# A nanobody against the N-terminal helical face of an ester cyclase

The surface covered by the nanobody lay near the N-terminus of an ester cyclase from Geodermatophilaceae. It comprised two helical segments, their adjoining loops and a few nearby strand residues, and it mixed charged side chains with nonpolar ones.

Target sequence: MCTDAMTPAETVSAFHRALELRDDSAFGLIAEDFLQHAAGPQGREGFRQTLTTLDHDLDHPTATIHRVVAQNDLVVVQLTMHGRHVASTMPLLAELPPTGNAVAWDFIHIWRVADSSIIEHWACRDDVGLLAQVGGWPQPS

Starting nanobody sequence: QLQLVESGGGLVQAGGSMRLSCAASRNIEFYDMGWHRQAPGKQRELVAKIFLKHENYADSVKGRFTISRDNTKNTVYLQMNSLKVEDTAVYYCAAEVELTKLEYWGQGTQVTVSS

Folding the sequences together gives this model.
């Protein structure tokens, strides 16, 4: 009875679509015991906390998705998160006053999907790029 | 492969009502579901769409048509009230997931509104 499931690419795409609409049903696509390999707390609730912090610090950011590549149970998404630095509660920004600057923060996400549920996640983040945009990274002279 | 089958079309008098159904072959909870129509000699146009609780309507049908769905029956509905002769068209059910660029279409059902 495996024919009643969305593909991995469809699952991750639906997740991004629901997040874009700020619809909490998005987290119905995240497994309760979701395994996070990137920074942040574990599980569905941990991931919800991470996204809530991003919404707060970057003023409801949006994403531009550049590439989606899927093979087997893995989906890779290359995206840029766009926001405005209005608070600094996430660990990366904690020592910096809010700048009000528009920011563009690049990510490569890798998602693992089983039975239309996102069960595992990795990310590569351009943290140096974000910090440079908010005065948190030394610039060469 | 997601399959979509429309039903409920037919002949109706102007001012009347009709409900279209679209049966899906799998769970549609997280699909963008929509109704489109094509009148003779015209391009296909979006009538209504629904994703989760978010609905959108063409201006020509706002206040008269309502899209809804029942995820337990994998079915999407279009309730058409106050029908006009210009609503005469073949109505198509569609499903998509934005980033995959995959679109799934039904075969269409004819709606004819007589004056």
């Amino acid at each position: 009875m495996c024919t009643d499931a969305m593909t991995p690419a469809e699952t991750v795409s639906a997740f991004h679509r629901a997040l874009e609409l700020r619809d909490d049903s998005a987290f119905g696509l995240i497994a309760e015991d979701f395994l996070q390999h990137a920074a942040g707390p574990q599980g569905r609730e941990g991931f919800r906390q991470t996204l809530t912090t991003l919404d707060h610090d970057l003023d409801h950011p949006t994403a531009t998705i550049h590439r989606v590549v899927a093979q087997n149970d893995l989906v890779v998404v290359q995206l840029t998160m766009h926001g405005r630095h209005v608070a600094s509660t996430m660990p990366l920004l904690a020592e910096l006053p809010p700048t009000g600057n528009a920011v563009a923060w690049d990510f490569i996400h890798i998602w693992r999907v089983a039975d239309s549920s996102i069960i595992e996640h990795w990310a590569c983040r351009d943290d140096v790029g974000l910090l440079a945009q908010v005065g948190g990274w030394p610039q060469p002279s | 492969q997601l399959q979509l089958v429309e039903s409920g079309g037919g002949l109706v008098q102007a001012g009347g009502s009709m409900r279209l159904s679209c049966a899906a072959s799998r769970n549609i909870e997280f699909y963008d579901m929509g109704w489109h129509r094509q009148a003779p000699g015209k391009q296909r146009e979006l009538v209504a769409k629904i994703f989760l609780k978010h609905e959108n309507y063409a201006d020509s049908v706002k206040g008269r048509f309502t899209i809804s769905r029942d995820n337990t029956k994998n079915t999407v509905y279009l309730q058409m009230n106050s029908l006009k002769v210009e609503d005469t068209a073949v109505y198509y059910c569609a499903a998509e997931v934005e980033l995959t660029k995959l679109e799934y279409w039904g075969q269409g059902t004819q709606v004819t509104v007589s004056s």

All structures and outcomes described here came from computation, and none was measured. Residues were numbered sequentially along each chain, without an antibody numbering scheme. Each variant was built on, and compared with, the best design at that point, called the reference.

## CDR1 and the target's helices

The first change, N27G in CDR1, left the modelled interface about as it was. The asparagine had only grazed target D4, and glycine made no lasting contact, which suggested that this side chain contributed little. The starting design remained the reference.

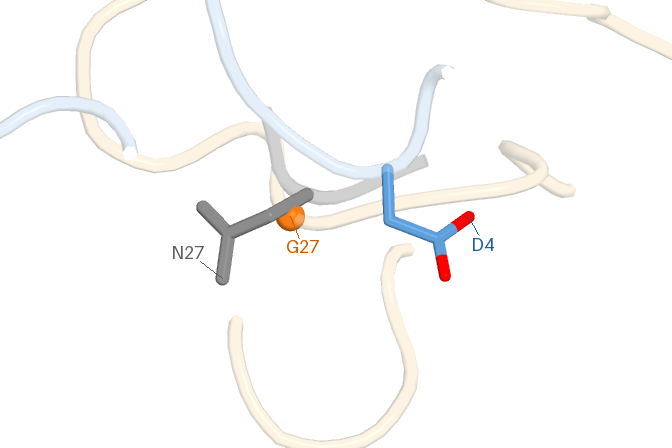
N27G is shown beside target D4, with the old side chain in gray, the new residue in orange and the target in blue. In every panel, a dashed line is a polar contact in that particular model; the text goes by what most predictions agree on, which may be fewer bonds.

With F30Y/E55I, the modelled interface improved. In CDR1, Y30 kept the phenylalanine's packing against target M6, S25 and L29, lost that against A14, and added a hydrogen bond to the S25 backbone. Position 55 in CDR2 had no stable contact as either residue. The new hydroxyl was therefore a plausible source of the gain, although neither change was tested alone. Both were carried forward.

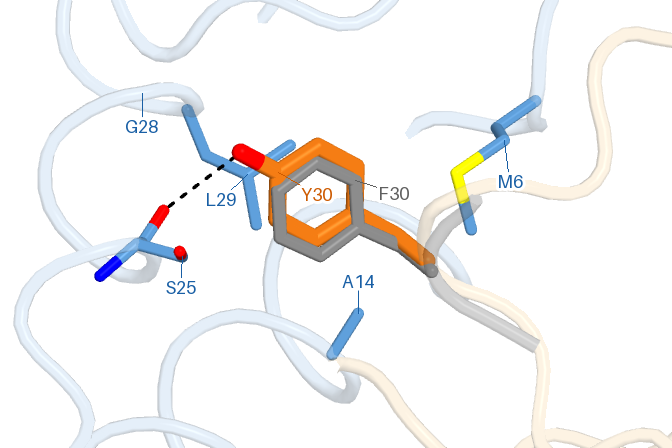
F30Y is shown among target M6, A14, S25, G28 and L29.

D32W/V97K was predicted to destabilize the complex severely. Binder D32 in CDR1 had formed a salt bridge with target R17, while V97 in CDR3 had rested against E10, S13 and A14 of the same helix. The variant could not be placed reliably, so its contacts were unknown. Lost charge pairing and crowding against the helix were both possible causes.

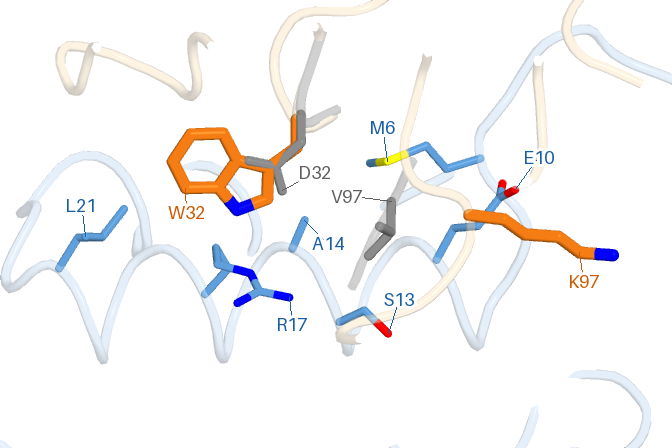
D32W and V97K are shown with target M6, E10, S13, A14, R17 and L21.

When D32W was made alone, the modelled interface deteriorated, though less than with the pair. Tryptophan only brushed target R17, where aspartate had provided both packing and an opposite charge. Aromatic bulk appeared to be a poor substitute for the salt bridge, and the comparison implied that V97K had added to the damage.

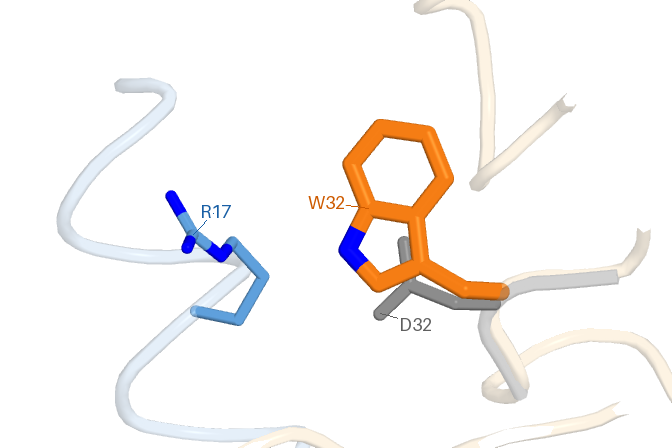
D32W is shown next to target R17.

## The charged sites at target E10, R17 and D23

R26L/K53R was predicted to destabilize the complex. In CDR1, R26 had lain against target D4 and A5 and formed a salt bridge with E10, whereas leucine retained only the D4 contact. In CDR2, R53 formed a salt bridge with target D23, which the lysine had scarcely reached. That new pairing apparently did not compensate for the losses.

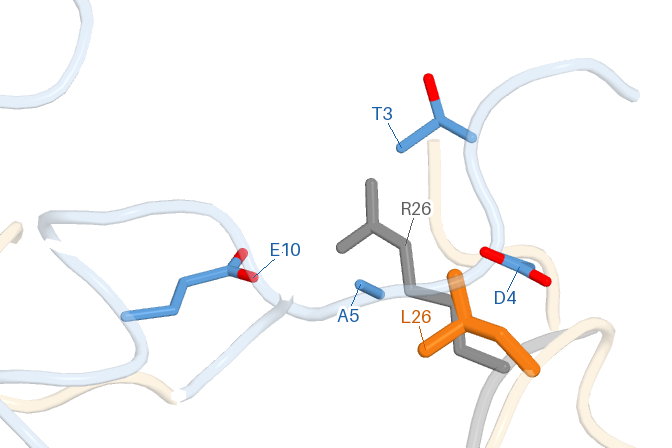
R26L is shown with target T3, D4, A5 and E10.

The modelled interface deteriorated sharply with D32S/L52F. Serine removed the charge that had paired with target R17, and phenylalanine enlarged a CDR2 residue that had fitted against target A18, D23 and S25. No dependable binding arrangement emerged, and the effects of the two changes could not be separated.

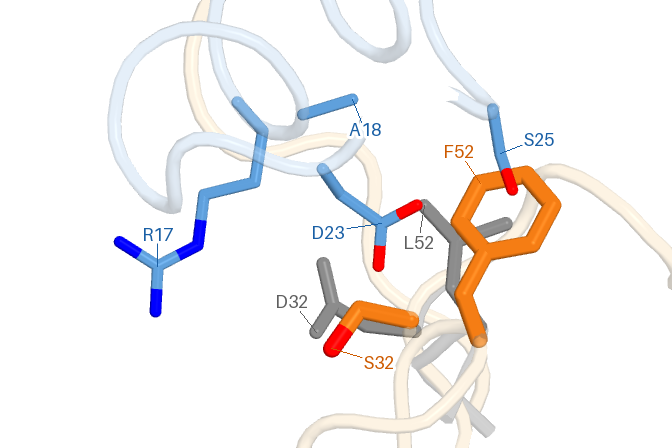
D32S and L52F are shown with target R17, A18, D23 and S25.

For R26Q/L99D, the prediction was a less stable complex. Glutamine stayed against target D4 but lacked the salt bridge to E10. In CDR3, leucine had packed against target S13 and I65, which aspartate hardly touched. Either the missing positive charge or the placement of a carboxylate beside nonpolar I65 could have been responsible.

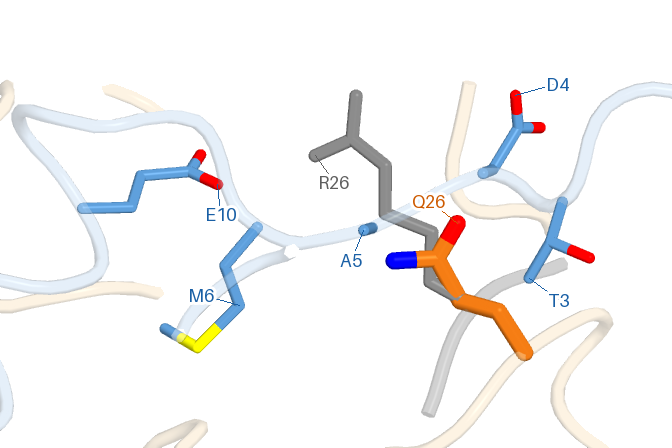
R26Q is shown with target T3, D4, A5, M6 and E10.

R26D alone was predicted to destabilize the complex greatly. The aspartate made no persistent contact, and the nanobody adopted a different pose. Arginine had sat beside two acidic target residues, D4 and E10, so reversing its charge probably replaced attraction with repulsion.

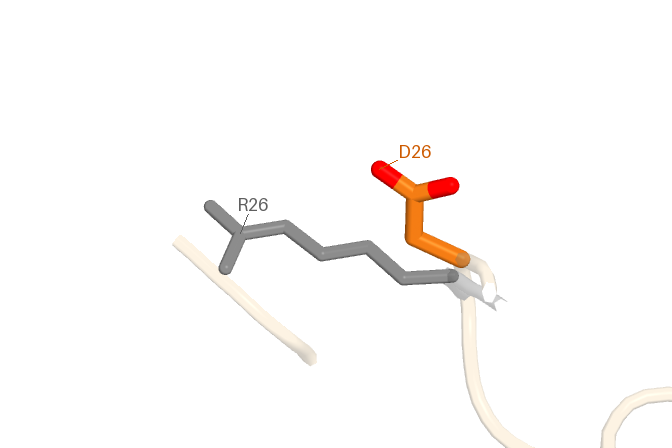
R26D is shown with the previous binder superimposed on the new pose and no target residue near enough to draw.

Y31H, in CDR1, improved the modelled interface and entered the reference. Tyrosine had packed against target M6 and E10 and hydrogen-bonded to E10, while histidine kept only the E10 packing in this model. Elsewhere, binder F51 gained contact with target A14 and binder L99 with target V12, although L52 and T100 each lost some packing. The smaller ring may have let the loops settle differently, but the contacts did not clearly explain the gain.

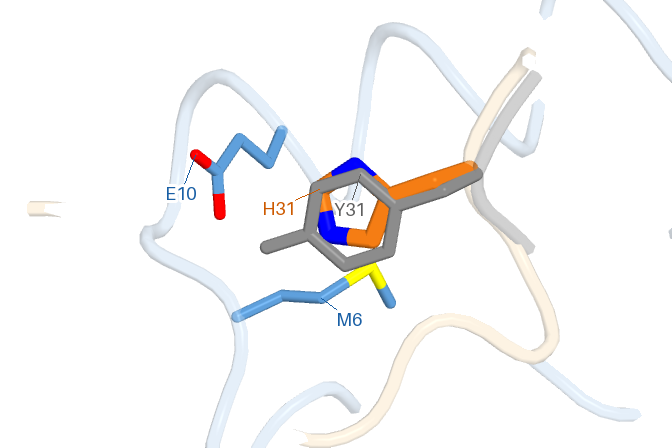
Y31H is shown against target M6 and E10.

With Y104W in CDR3, the modelled interface deteriorated markedly. Tyrosine had made a hydrogen bond to target E10, whereas tryptophan made only glancing contact. Binder H31, D32 and F51 also lost packing along the same helix. The larger indole probably could not present a hydrogen-bond donor where the hydroxyl had been.

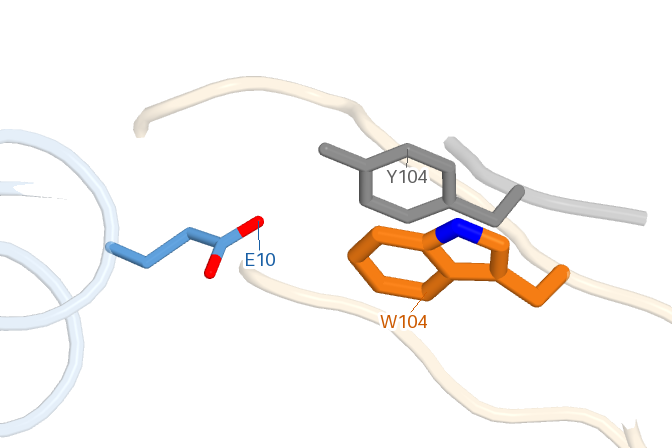
Y104W is shown beside target E10.

## CDR3 and the patch between helix and strands

T100I was predicted to stabilize the complex and was retained. Threonine had sat at the edge of contact with target A9, on the helix, and V68, on a strand. Isoleucine packed against both, and neighbouring binder L99 now reached target V77. A larger, wholly nonpolar side chain seemed to suit this hydrophobic patch.

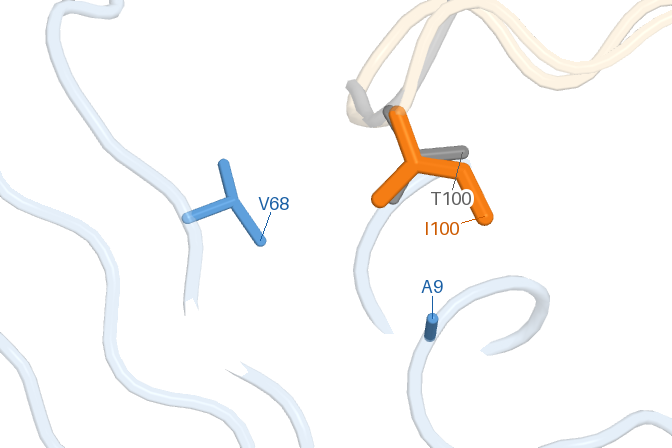
T100I is shown with target A9 and V68.

The adjacent change L99K caused the modelled interface to deteriorate. Leucine had nestled among target V12, S13, I65, V68 and V77. Lysine kept the backbone hydrogen bond to S13 and the packing with S13 and I65, and it added contact with target H16 and a salt bridge to E20. However, it gave up the valines, suggesting that hydrophobic burial was worth more here than the new ion pair.

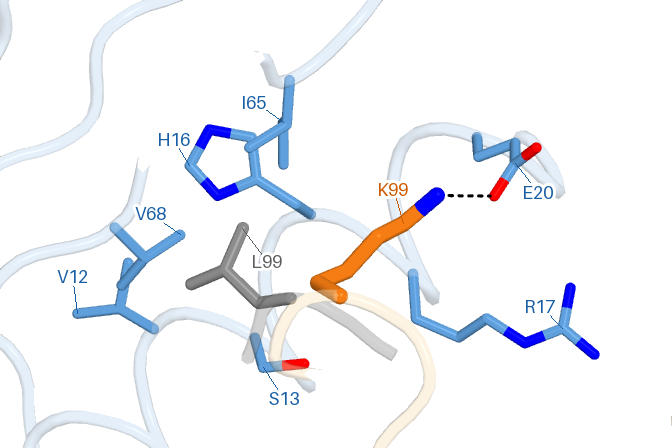
L99K is shown among target V12, S13, H16, R17, E20, I65 and V68.

R26N/I100E was predicted to be strongly destabilizing. Asparagine kept contact with target D4 and hydrogen-bonded to the T3 backbone, but the E10 salt bridge disappeared. Binder E100 still touched target A9 but lost V68. The variant thus removed a charge from an acidic site and added one to a nonpolar site, and either could have contributed.

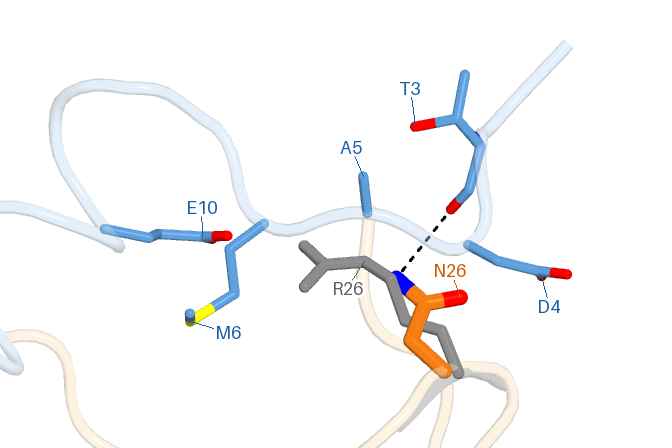
R26N is shown with target T3, D4, A5, M6 and E10.

## CDR1 around target M6 and E10

H31F/D32E made no appreciable difference to the predicted stability and was not adopted. In the current reference, H31 lay against both target M6 and E10, as did the phenylalanine that replaced it. Glutamate preserved the salt bridge to target R17. The pair was probably tolerated because it conserved a ring at one position and an acid at the other.

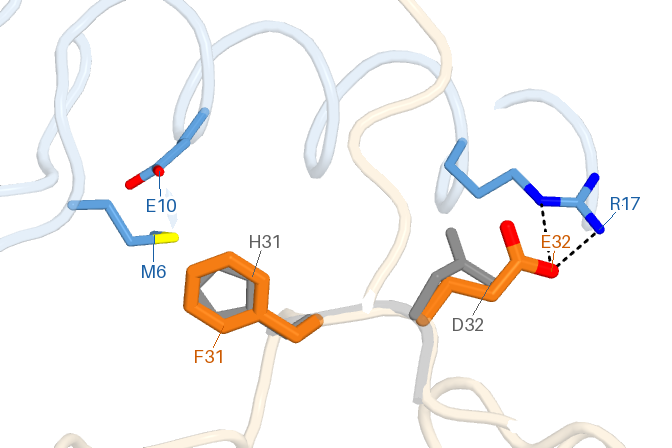
H31F and D32E are shown with target M6, E10 and R17.

After H31K, the modelled interface deteriorated. Lysine barely reached target M6 and E10 and formed no salt bridge, despite its complementary charge. Neighbouring binder Y30 also lost its packing and hydrogen bond with target S25. A flat ring at position 31 appeared to support this part of CDR1 better than a flexible chain.

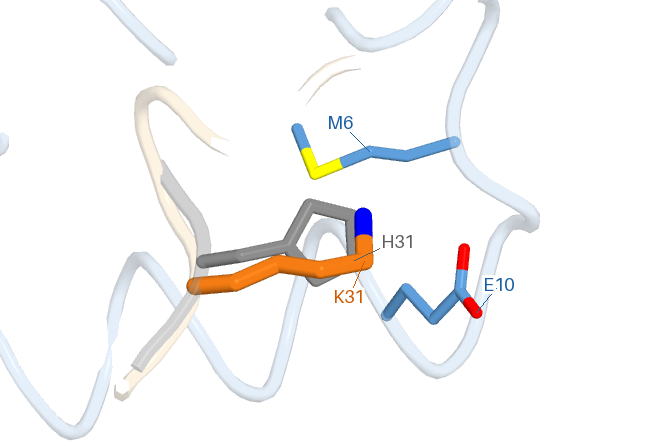
H31K is shown near target M6 and E10.

Y30I/L99A brought a large predicted destabilization. Binder I30 retained target M6 and A14 but lost L29 and S25, including the backbone hydrogen bond. Binder A99 only skimmed the patch that leucine had filled, and E98 lost contacts with target S13 and R17. Nonpolar character without sufficient reach seemed inadequate, although the cost could not be divided between the changes.

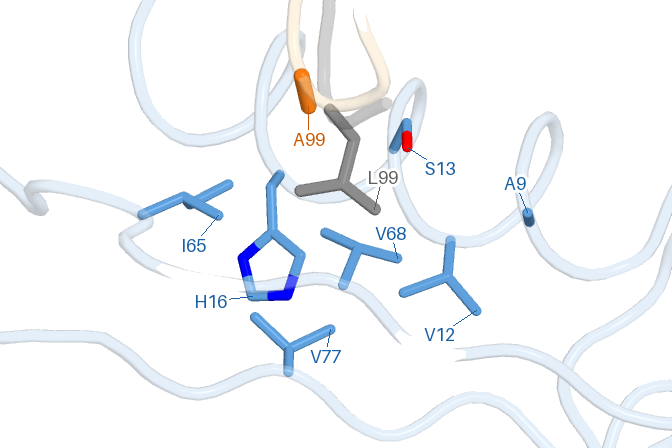
L99A is shown among target A9, V12, S13, H16, I65, V68 and V77.

The modelled interface deteriorated substantially with R26W. Tryptophan packed against target D4, as arginine had, but could not form the salt bridge to E10. Binder H31, F51 and E98 also lost contacts with the helix. Together with the other variants at position 26, this suggested that arginine's charge mattered more than its bulk.

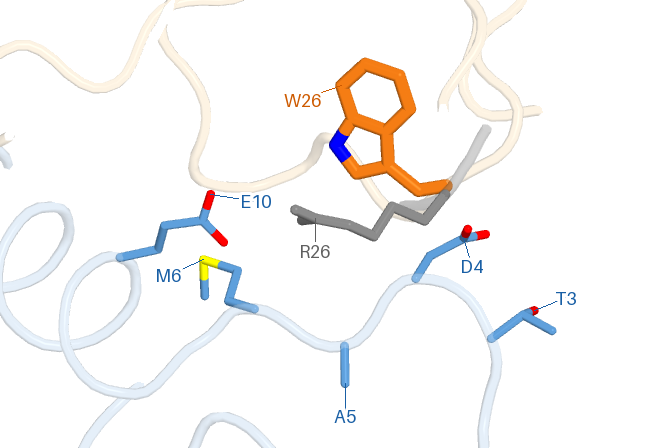
R26W is shown with target T3, D4, A5, M6 and E10.

## The interface as a whole

The best design carried F30Y/Y31H/E55I/T100I. Its modelled interface was greatly improved over that of the starting nanobody and was predicted with confidence.

Final nanobody sequence: QLQLVESGGGLVQAGGSMRLSCAASRNIEYHDMGWHRQAPGKQRELVAKIFLKHINYADSVKGRFTISRDNTKNTVYLQMNSLKVEDTAVYYCAAEVELIKLEYWGQGTQVTVSS

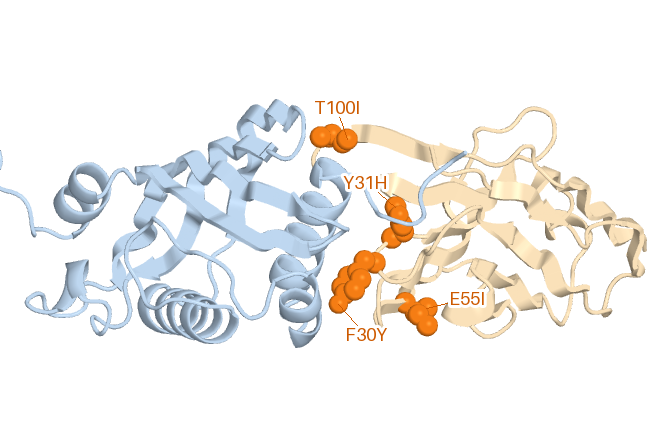
The final complex is shown with the target in pale blue, the nanobody in pale orange and the side chains that differ from the start as orange spheres.

The predictions favored a binder that complemented E10 and R17 on the target's first helix. Target E10 was best met by arginine at binder position 26 and a hydrogen-bonding tyrosine at 104, and R17 by an acid at 32. Binder E98 also paired with R17, while F51, L52 and H54 covered the surface from target A14 to S25, although none of these four was varied alone.

For packing, the predictions favored tyrosine at binder position 30, a ring such as histidine at 31, and substantial aliphatic side chains, leucine at 99 and isoleucine at 100, against the patch formed by target A9, V12, I65, V68 and V77. They disfavored designs that gave up the salt bridges at 26 or 32, put tryptophan at 26, 32 or 104, or put lysine at 31 or, probably, 97. Designs that brought charged or undersized side chains to the hydrophobic patch also fared poorly, even where a new salt bridge formed.